The target is IQGAP1, a scaffold protein of jawed vertebrates, represented here by a short fragment. Its site is mostly helical and mixes exposed methionines with acidic and basic side chains.

Target sequence: MCCLFELLGLAAVTRINAAIRMGNSEKTMAEMMNPEAQLPEVYAFAADLYQKELATLQQQSHDGNLTHLELSVAVEMFSSVALINRALDSGDVSTVWKQ

Starting antibody Fv: VH: QVQLVQSGAEVKKPGSSVKVSCKASGYTFRRIFIHWVRQAPGQGLEWIGYIYPFVNYTEYNQKFKDKATITADESTNTAYMELSSLRSEDTAVYYCARLEADHAYWGQGTLVTVSS VL: DIQMTQSPSTLSASVGDRVTITCSASSSINYLHWYQQKPGKAPKLLIYTNSNRQSGVPARFSGSGSGTEFTLTISSLQPDDFATYYCHQGYSTPRTFGQGTKVEVK

Backbone model:
Amino acid sequence: MCCLFELLGLAAVTRINAAIRMGNSEKTMAEMMNPEAQLPEVYAFAADLYQKELATLQQQSHDGNLTHLELSVAVEMFSSVALINRALDSGDVSTVWKQ
Amino acid sequence: QVQLVQSGAEVKKPGSSVKVSCKASGYTFRRIFIHWVRQAPGQGLEWIGYIYPFVNYTEYNQKFKDKATITADESTNTAYMELSSLRSEDTAVYYCARLEADHAYWGQGTLVTVSS
Amino acid sequence: DIQMTQSPSTLSASVGDRVTITCSASSSINYLHWYQQKPGKAPKLLIYTNSNRQSGVPARFSGSGSGTEFTLTISSLQPDDFATYYCHQGYSTPRTFGQGTKVEVK
Repeated sequence: MCCLFELLGLAAVTRINAAIRMGNSEKTMAEMMNPEAQLPEVYAFAADLYQKELATLQQQSHDGNLTHLELSVAVEMFSSVALINRALDSGDVSTVWKQ
Repeated sequence: QVQLVQSGAEVKKPGSSVKVSCKASGYTFRRIFIHWVRQAPGQGLEWIGYIYPFVNYTEYNQKFKDKATITADESTNTAYMELSSLRSEDTAVYYCARLEADHAYWGQGTLVTVSS
Repeated sequence: DIQMTQSPSTLSASVGDRVTITCSASSSINYLHWYQQKPGKAPKLLIYTNSNRQSGVPARFSGSGSGTEFTLTISSLQPDDFATYYCHQGYSTPRTFGQGTKVEVK
């Protein structure tokens, strides 16, 4: 049912927001990788980046919570940044063109 | 509710290796980060690295990347840390731990003694 | 690497004293955790995310601070509180602990 998926997605977003507030990259990563969250691709190597940047966005948000849309947009952007940074660190610049 | 039970104490000669196990008694092994932390006698806590079994991702303190190898076996809910080329300064208690804010659970520790 | 420096390294105190332990980070971190360790035992979480007491931790323990400076306070030291205390950051890799503060009998 589409209503069940919306409710599961809202519950997952609530858990992600709570994890971000606790300041633990591992907990936030685990919640983001839950399929119920329905987020763009999440990369484990970038756990610290996600926590740091999402905490900043959460602090700037209206009620201290990020919406599913805000999370999705942010995750896609931070995942792209993470891939670029990894490519630059390894000396492989081919990934940079795709971003 | 999650318990981390480690393998027993080891006495090793310099130049050998040791593999310490950490069994999670619980349903969520795949979805938790297992950290390894050492404590030399009379010294503080030193982070070695972690594994996230869900995607088989490891992260290491640069200091230990040539010393320690962290692995996991999801079928037995067990994480492992192998220490290679042991020296006397590797004598320490080695802990596995979950360090997720309000979810902080430590194994009982494994004493590894390296003596000639 | 983010270095965590605790002060003091050793503290002599009597039951009933107010004890203050500080932890300085070499660069700004958002969140810091405090652990208690007794000889022969694994560390035990006291305070997570700057100021939140873990379940079962007595109210005499409190944490405060942000950025680079953090404090653990024991408002009235009890016999059970003689131990070594560590701050811990999980903000960046590598994860680091402070060098420890031993609280011992005066």

The prefixes H: and L: mark the antibody's heavy and light chains, and unprefixed residues belong to the target. Numbering runs sequentially along each chain rather than following an antibody scheme. Every structure and binding outcome here came from computation, not experiment.

## Variant 1: H:H103E

In the starting design, H:His103 of CDR-H3 hydrogen-bonded to Lys27. Of the two, the starting design and the H:H103E variant, the better predicted binder was the variant, which became the current lead.

The glutamate formed a salt bridge with Lys27, joining H:Asp102, and a full negative charge probably suited the lysine better than a mostly neutral histidine. CDR-L3 also gained backbone hydrogen bonds to Ser25, while H:His35 lost its hydrogen bond to Glu26.

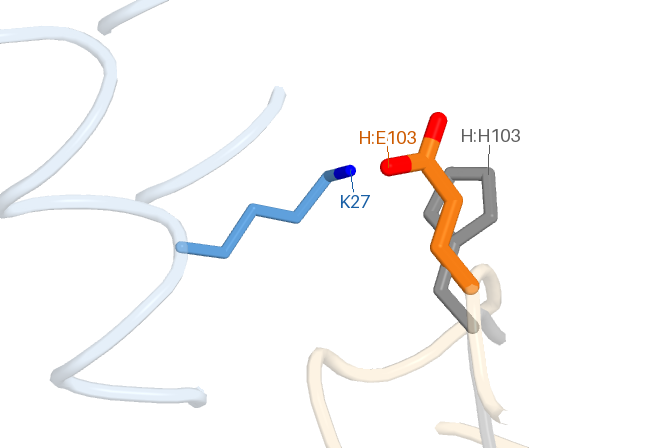
H:H103E beside Lys27, with the old side chain in gray, the new one in orange and target residues in blue. These views use one predicted model apiece and draw its polar contacts as dashes; a bond that most other predictions lack is treated as absent in the text.

## Variant 2: H:E100D and L:Y91W

H:Glu100 in CDR-H3 lay against Glu26, while L:Tyr91 in CDR-L3 touched Gln51 and Lys52 and bonded to Ser25 through its backbone. The variant carrying H:E100D and L:Y91W was predicted to lose a great deal of affinity and was dropped.

The shorter aspartate contacted Lys27 instead. Tryptophan kept only Lys52, and both L:Gly90 and L:Trp91 lacked the earlier bonds to Ser25. The larger ring may have displaced the loop, though either mutation could have been responsible.

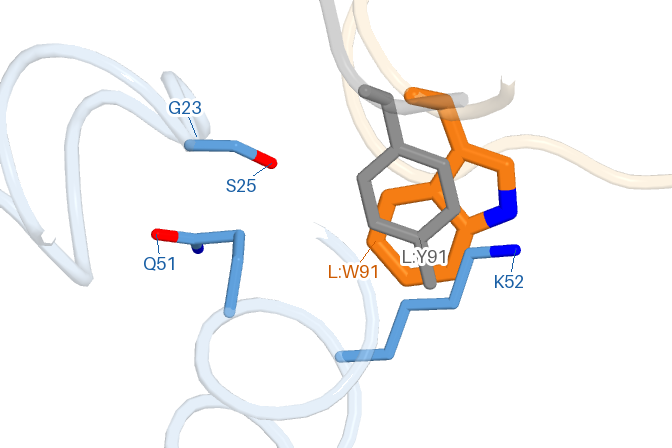
L:Y91W with Gly23, Ser25, Gln51 and Lys52.

## Variant 3: H:A101L and L:Y91W

H:Ala101 in CDR-H3 rested on Met22, and L:Tyr91 met Ser25, Gln51 and Lys52. Modelling suggested that H:A101L with L:Y91W severely hindered recognition of the target, so the current lead stayed.

Leucine contacted Asn24 instead of Met22, and the H:Glu103 salt bridge disappeared. Tryptophan again kept only Lys52. Added bulk in both loops plausibly disturbed the fit, but neither mutation was tested alone.

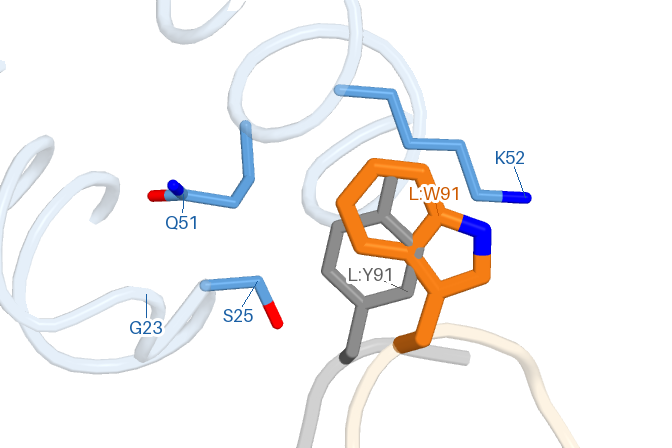
L:Y91W in this pairing, shown with Gly23, Ser25, Gln51 and Lys52.

## Variant 4: H:Y52F and H:F54Y

In CDR-H2, H:Tyr52 only grazed Met29, Ala30 and Met33, while H:Phe54 leaned on Met33. With H:Y52F and H:F54Y, the binder's modelled hold on the target tightened, and both mutations entered the current lead.

H:Phe52 settled against the residues that tyrosine had grazed, H:Tyr54 kept Met33, and H:Glu100 gained contact with Lys27. Removing a hydroxyl may have let the ring sit closer to this nonpolar patch, although the pair shared the credit.

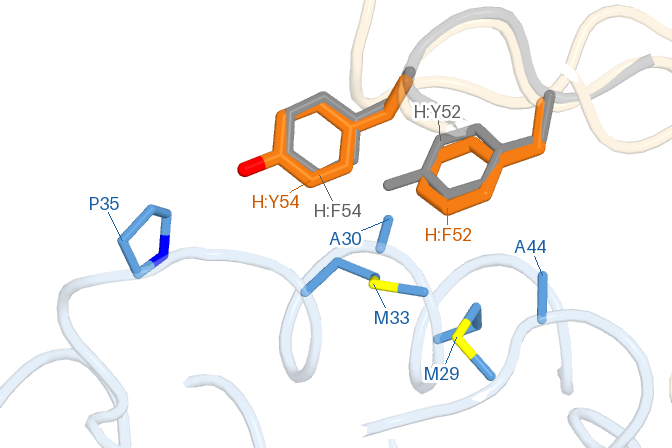
H:Y52F and H:F54Y with Met29, Ala30, Met33, Pro35 and Ala44.

## Variant 5: H:I34M and H:A101L

H:Ile34 in CDR-H1 had no stable target contact, and H:Ala101 touched Met22. The computed effect of H:I34M with H:A101L was strongly unfavorable for binding, and neither was kept.

The methionine likewise made no stable contact. Leucine reached Met22 and Asn24, but nearby H:Leu99 lost its backbone bond to Asn24 and H:Glu100 left Glu26. Leucine may have crowded CDR-H3, though an indirect effect of H:I34M remained possible.

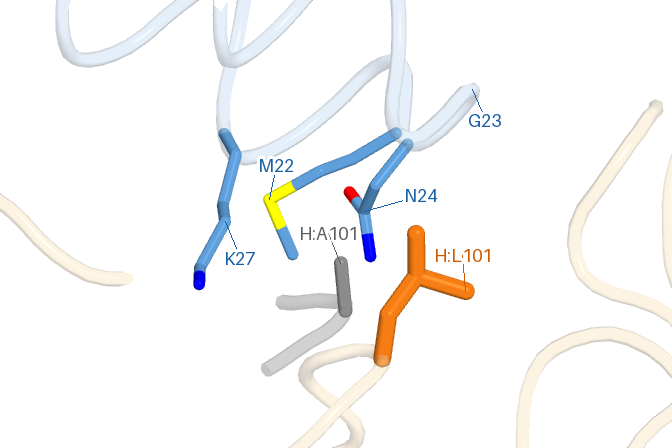
H:A101L with Met22, Gly23, Asn24 and Lys27.

## Variant 6: H:V55D and L:H33F

H:Val55 in CDR-H2 contacted Met33, and L:His33 in CDR-L1 brushed Met22 and Asn24. Following H:V55D and L:H33F, the antibody was predicted to bind more strongly, making this the current lead.

Neither new side chain did much directly: aspartate skimmed Ala44, and phenylalanine stayed as peripheral as histidine. Elsewhere, H:Arg31 gained Met33, H:Phe33 gained Ala47 and H:His35 recovered its bond to Glu26, while some other contacts faded. The interface may have resettled, but the contacts did not reveal which mutation helped.

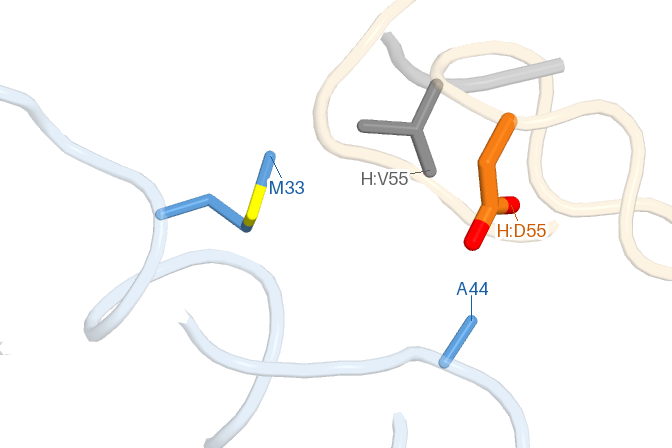
H:V55D with Met33 and Ala44.

## Variant 7: L:Y48R

L:Tyr48, a framework residue, lay against Met22. Between the current lead and the L:Y48R variant, the better predicted binder was the lead, by a wide margin.

Arginine hardly reached Met22, and a flexible, charged side chain was probably a poor substitute for a ring against methionine. The heavy chain's contacts shifted too: H:Arg98 gained a salt bridge to Glu26, but H:His35 lost its bond there and H:Arg31 left Met33 and Asn34.

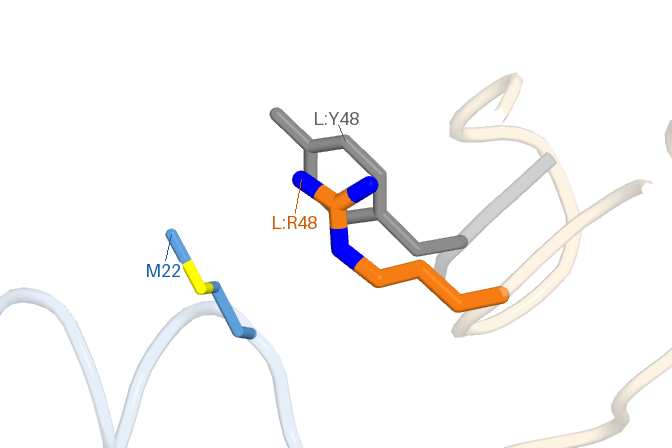
L:Y48R beside Met22.

## Variant 8: H:R31Y and L:T93V

H:Arg31 in CDR-H1 touched Met33 and Asn34, while L:Thr93 in CDR-L3 was by then only marginally in contact with Asp48. The variant with H:R31Y and L:T93V was expected to keep roughly the affinity of the current lead, which it did not replace.

Tyrosine retained Met33 but not Asn34, and valine remained marginal at Asp48. Both positions seemed tolerant, unless opposing effects cancelled.

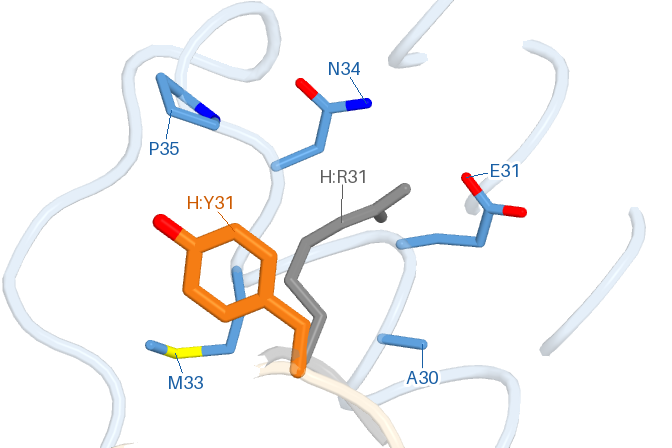
H:R31Y with Ala30, Glu31, Met33, Asn34 and Pro35.

## Variant 9: H:H35K and H:E100Q

H:His35 sat against Glu26 and hydrogen-bonded to it, while H:Glu100 touched Glu26 and Lys27. The model indicated that H:H35K with H:E100Q greatly impaired recognition, and both were discarded.

Lysine made a salt bridge to Glu26, glutamine kept the glutamate's contacts, and H:Phe33 lost Ala47. That hardly explained so large a drop. Burying a lysine, or removing negative charge near Lys27, may have cost more than the bridge returned.

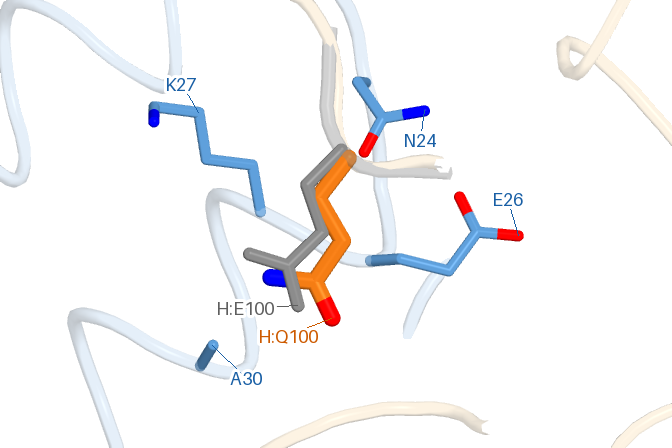
H:E100Q with Asn24, Glu26, Lys27 and Ala30.

## Variant 10: H:F33V

H:Phe33 in CDR-H1 spanned Glu26, Met29 and Ala47. With H:F33V, the predicted grip on the target loosened sharply, leaving the current lead in place.

Valine reached only Glu26. Although H:Phe52 picked up Ala47, the small side chain probably left unfilled the space that the ring had occupied.

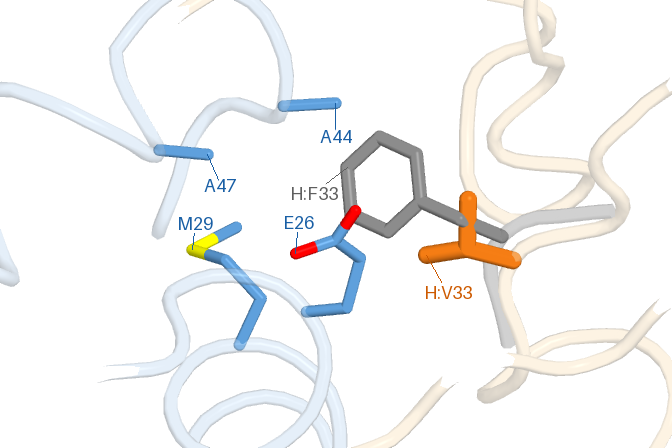
H:F33V with Glu26, Met29, Ala44 and Ala47.

## Variant 11: H:Y50F and H:L99F

H:Tyr50 in CDR-H2 grazed Glu26, and H:Leu99 in CDR-H3 grazed Asn24 and Glu26. Together, H:Y50F and H:L99F had a highly unfavorable computed effect on binding and were not carried forward.

Both phenylalanines remained at the fringe of the target, yet the H:Glu103 salt bridge vanished, as did the contacts of H:Phe33 with Ala47 and H:Glu100 with Glu26. The damage looked indirect, perhaps from reshaping CDR-H3, and could not be assigned to either mutation.

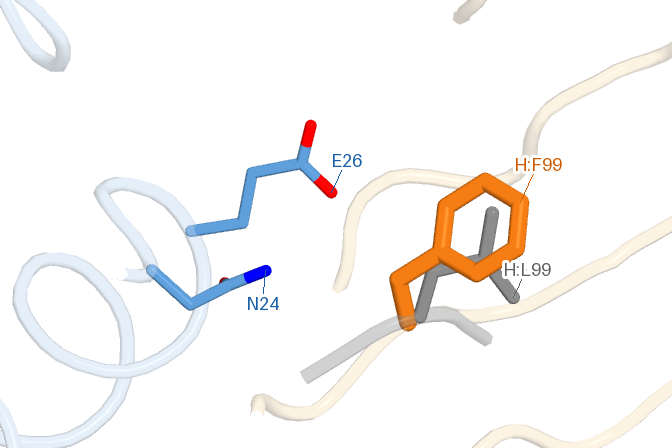
H:L99F with Asn24 and Glu26.

## Variant 12: H:F33L and L:S92P

H:Phe33 covered Glu26, Met29 and Ala47, while L:Ser92 in CDR-L3 lightly touched Asp48 and Lys52. After H:F33L and L:S92P, predicted binding was far weaker, and the current lead stood.

The complex could not be modelled reliably, so the new contacts were unknown. Losing the ring may have hurt, as it had with valine, and proline could also have strained CDR-L3.

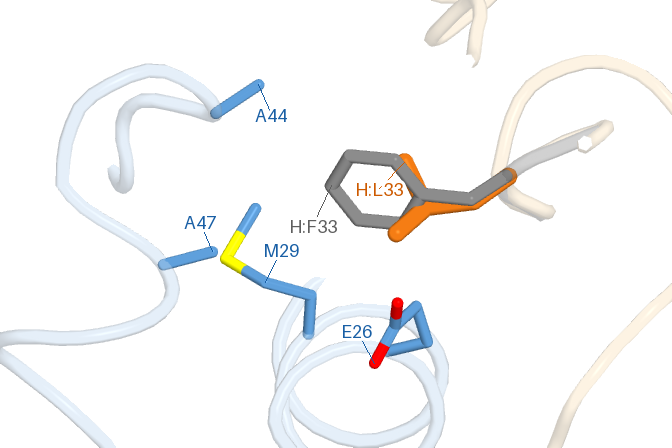
H:F33L overlaid on the current lead's pose, with Glu26, Met29, Ala44 and Ala47.

## Variant 13: L:R95W

L:Arg95 in CDR-L3 formed salt bridges with Glu26 and Asp48. Of the current lead and the L:R95W variant, the lead was predicted to be much the better binder.

No dependable binding geometry emerged. Tryptophan presumably left both carboxylates without their shared positive partner while adding a bulky ring.

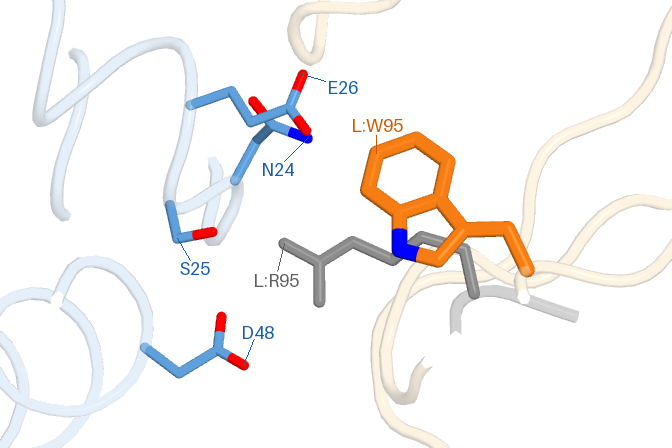
L:R95W with Asn24, Ser25, Glu26 and Asp48.

## Variant 14: H:A101M

H:Ala101 now nestled against Met22 and Asn24. The H:A101M variant was expected to lose much of its affinity and was rejected.

Its placement on the target was uncertain. This mutation stood alone and agreed with both leucine-containing variants, suggesting that the position had little room for a larger side chain.

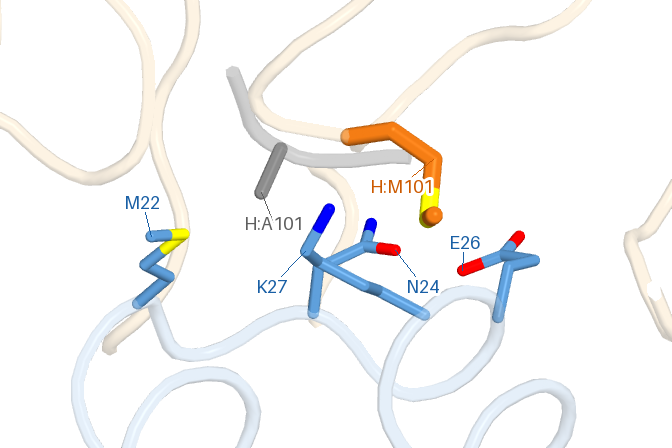
H:A101M superimposed on the current lead's pose, with Met22, Asn24, Glu26 and Lys27.

## Variant 15: H:E103M and L:Y31R

H:Glu103 held its salt bridge to Lys27, and L:Tyr31 in CDR-L1 lay over Gly23. Modelling suggested that H:E103M with L:Y31R badly hindered recognition, so the current lead was retained.

The model could not settle on a trustworthy complex. Methionine could not pair with the lysine's charge, and arginine lacked an aromatic ring to cover the glycine, so either loss might have mattered.

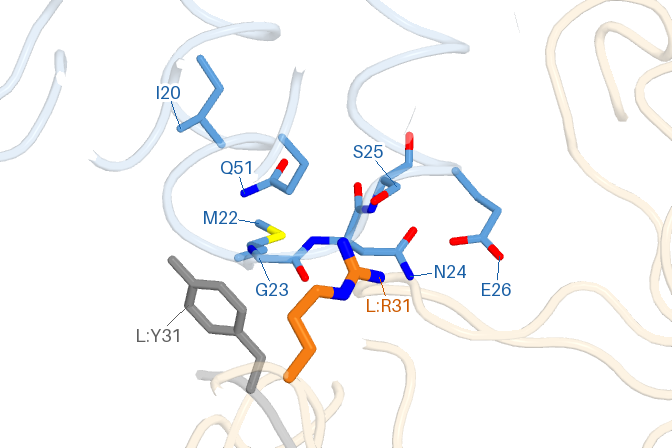
L:Y31R placed on the current lead's pose, with Ile20, Met22, Gly23, Asn24, Ser25, Glu26 and Gln51.

## The overall best design

Variant 6 was the best, carrying H:Y52F, H:F54Y, H:V55D, H:H103E and L:H33F. It was predicted to bind far better than the starting design, with a confidently modelled interface.

Final sequence: VH: QVQLVQSGAEVKKPGSSVKVSCKASGYTFRRIFIHWVRQAPGQGLEWIGYIFPYDNYTEYNQKFKDKATITADESTNTAYMELSSLRSEDTAVYYCARLEADEAYWGQGTLVTVSS VL: DIQMTQSPSTLSASVGDRVTITCSASSSINYLFWYQQKPGKAPKLLIYTNSNRQSGVPARFSGSGSGTEFTLTISSLQPDDFATYYCHQGYSTPRTFGQGTKVEVK

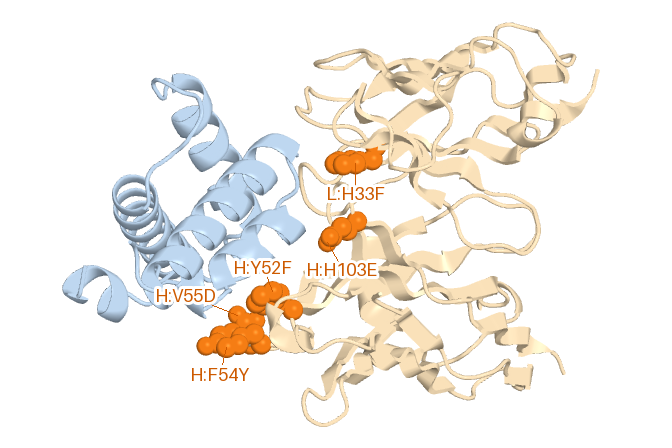
The final complex, with the target in pale blue, the binder in pale orange and the side chains that differ from the start as orange spheres.

## What this target wants

The predictions favored matching the target's charges: acids at H:102 and H:103 for Lys27, and arginine at L:95 bridging Glu26 and Asp48, with H:His35 also hydrogen-bonding to Glu26.

They favored aromatic rings on the nonpolar surfaces, most clearly H:Phe33 across Met29 and Ala47 and L:Tyr48 on Met22. H:Phe52 and H:Tyr54 covered Met33, while the untested H:Tyr57 met Ala44 and Phe45.

The changes to avoid were enlarging H:Ala101, shrinking H:Phe33, removing the charge of L:Arg95 and putting arginine at L:48. Replacements of H:His35, H:Tyr50, H:Leu99, H:Glu100, L:Tyr31, L:Tyr91 and L:Ser92 also fared poorly, though only in paired mutations. H:31 and L:93 appeared to offer the most freedom.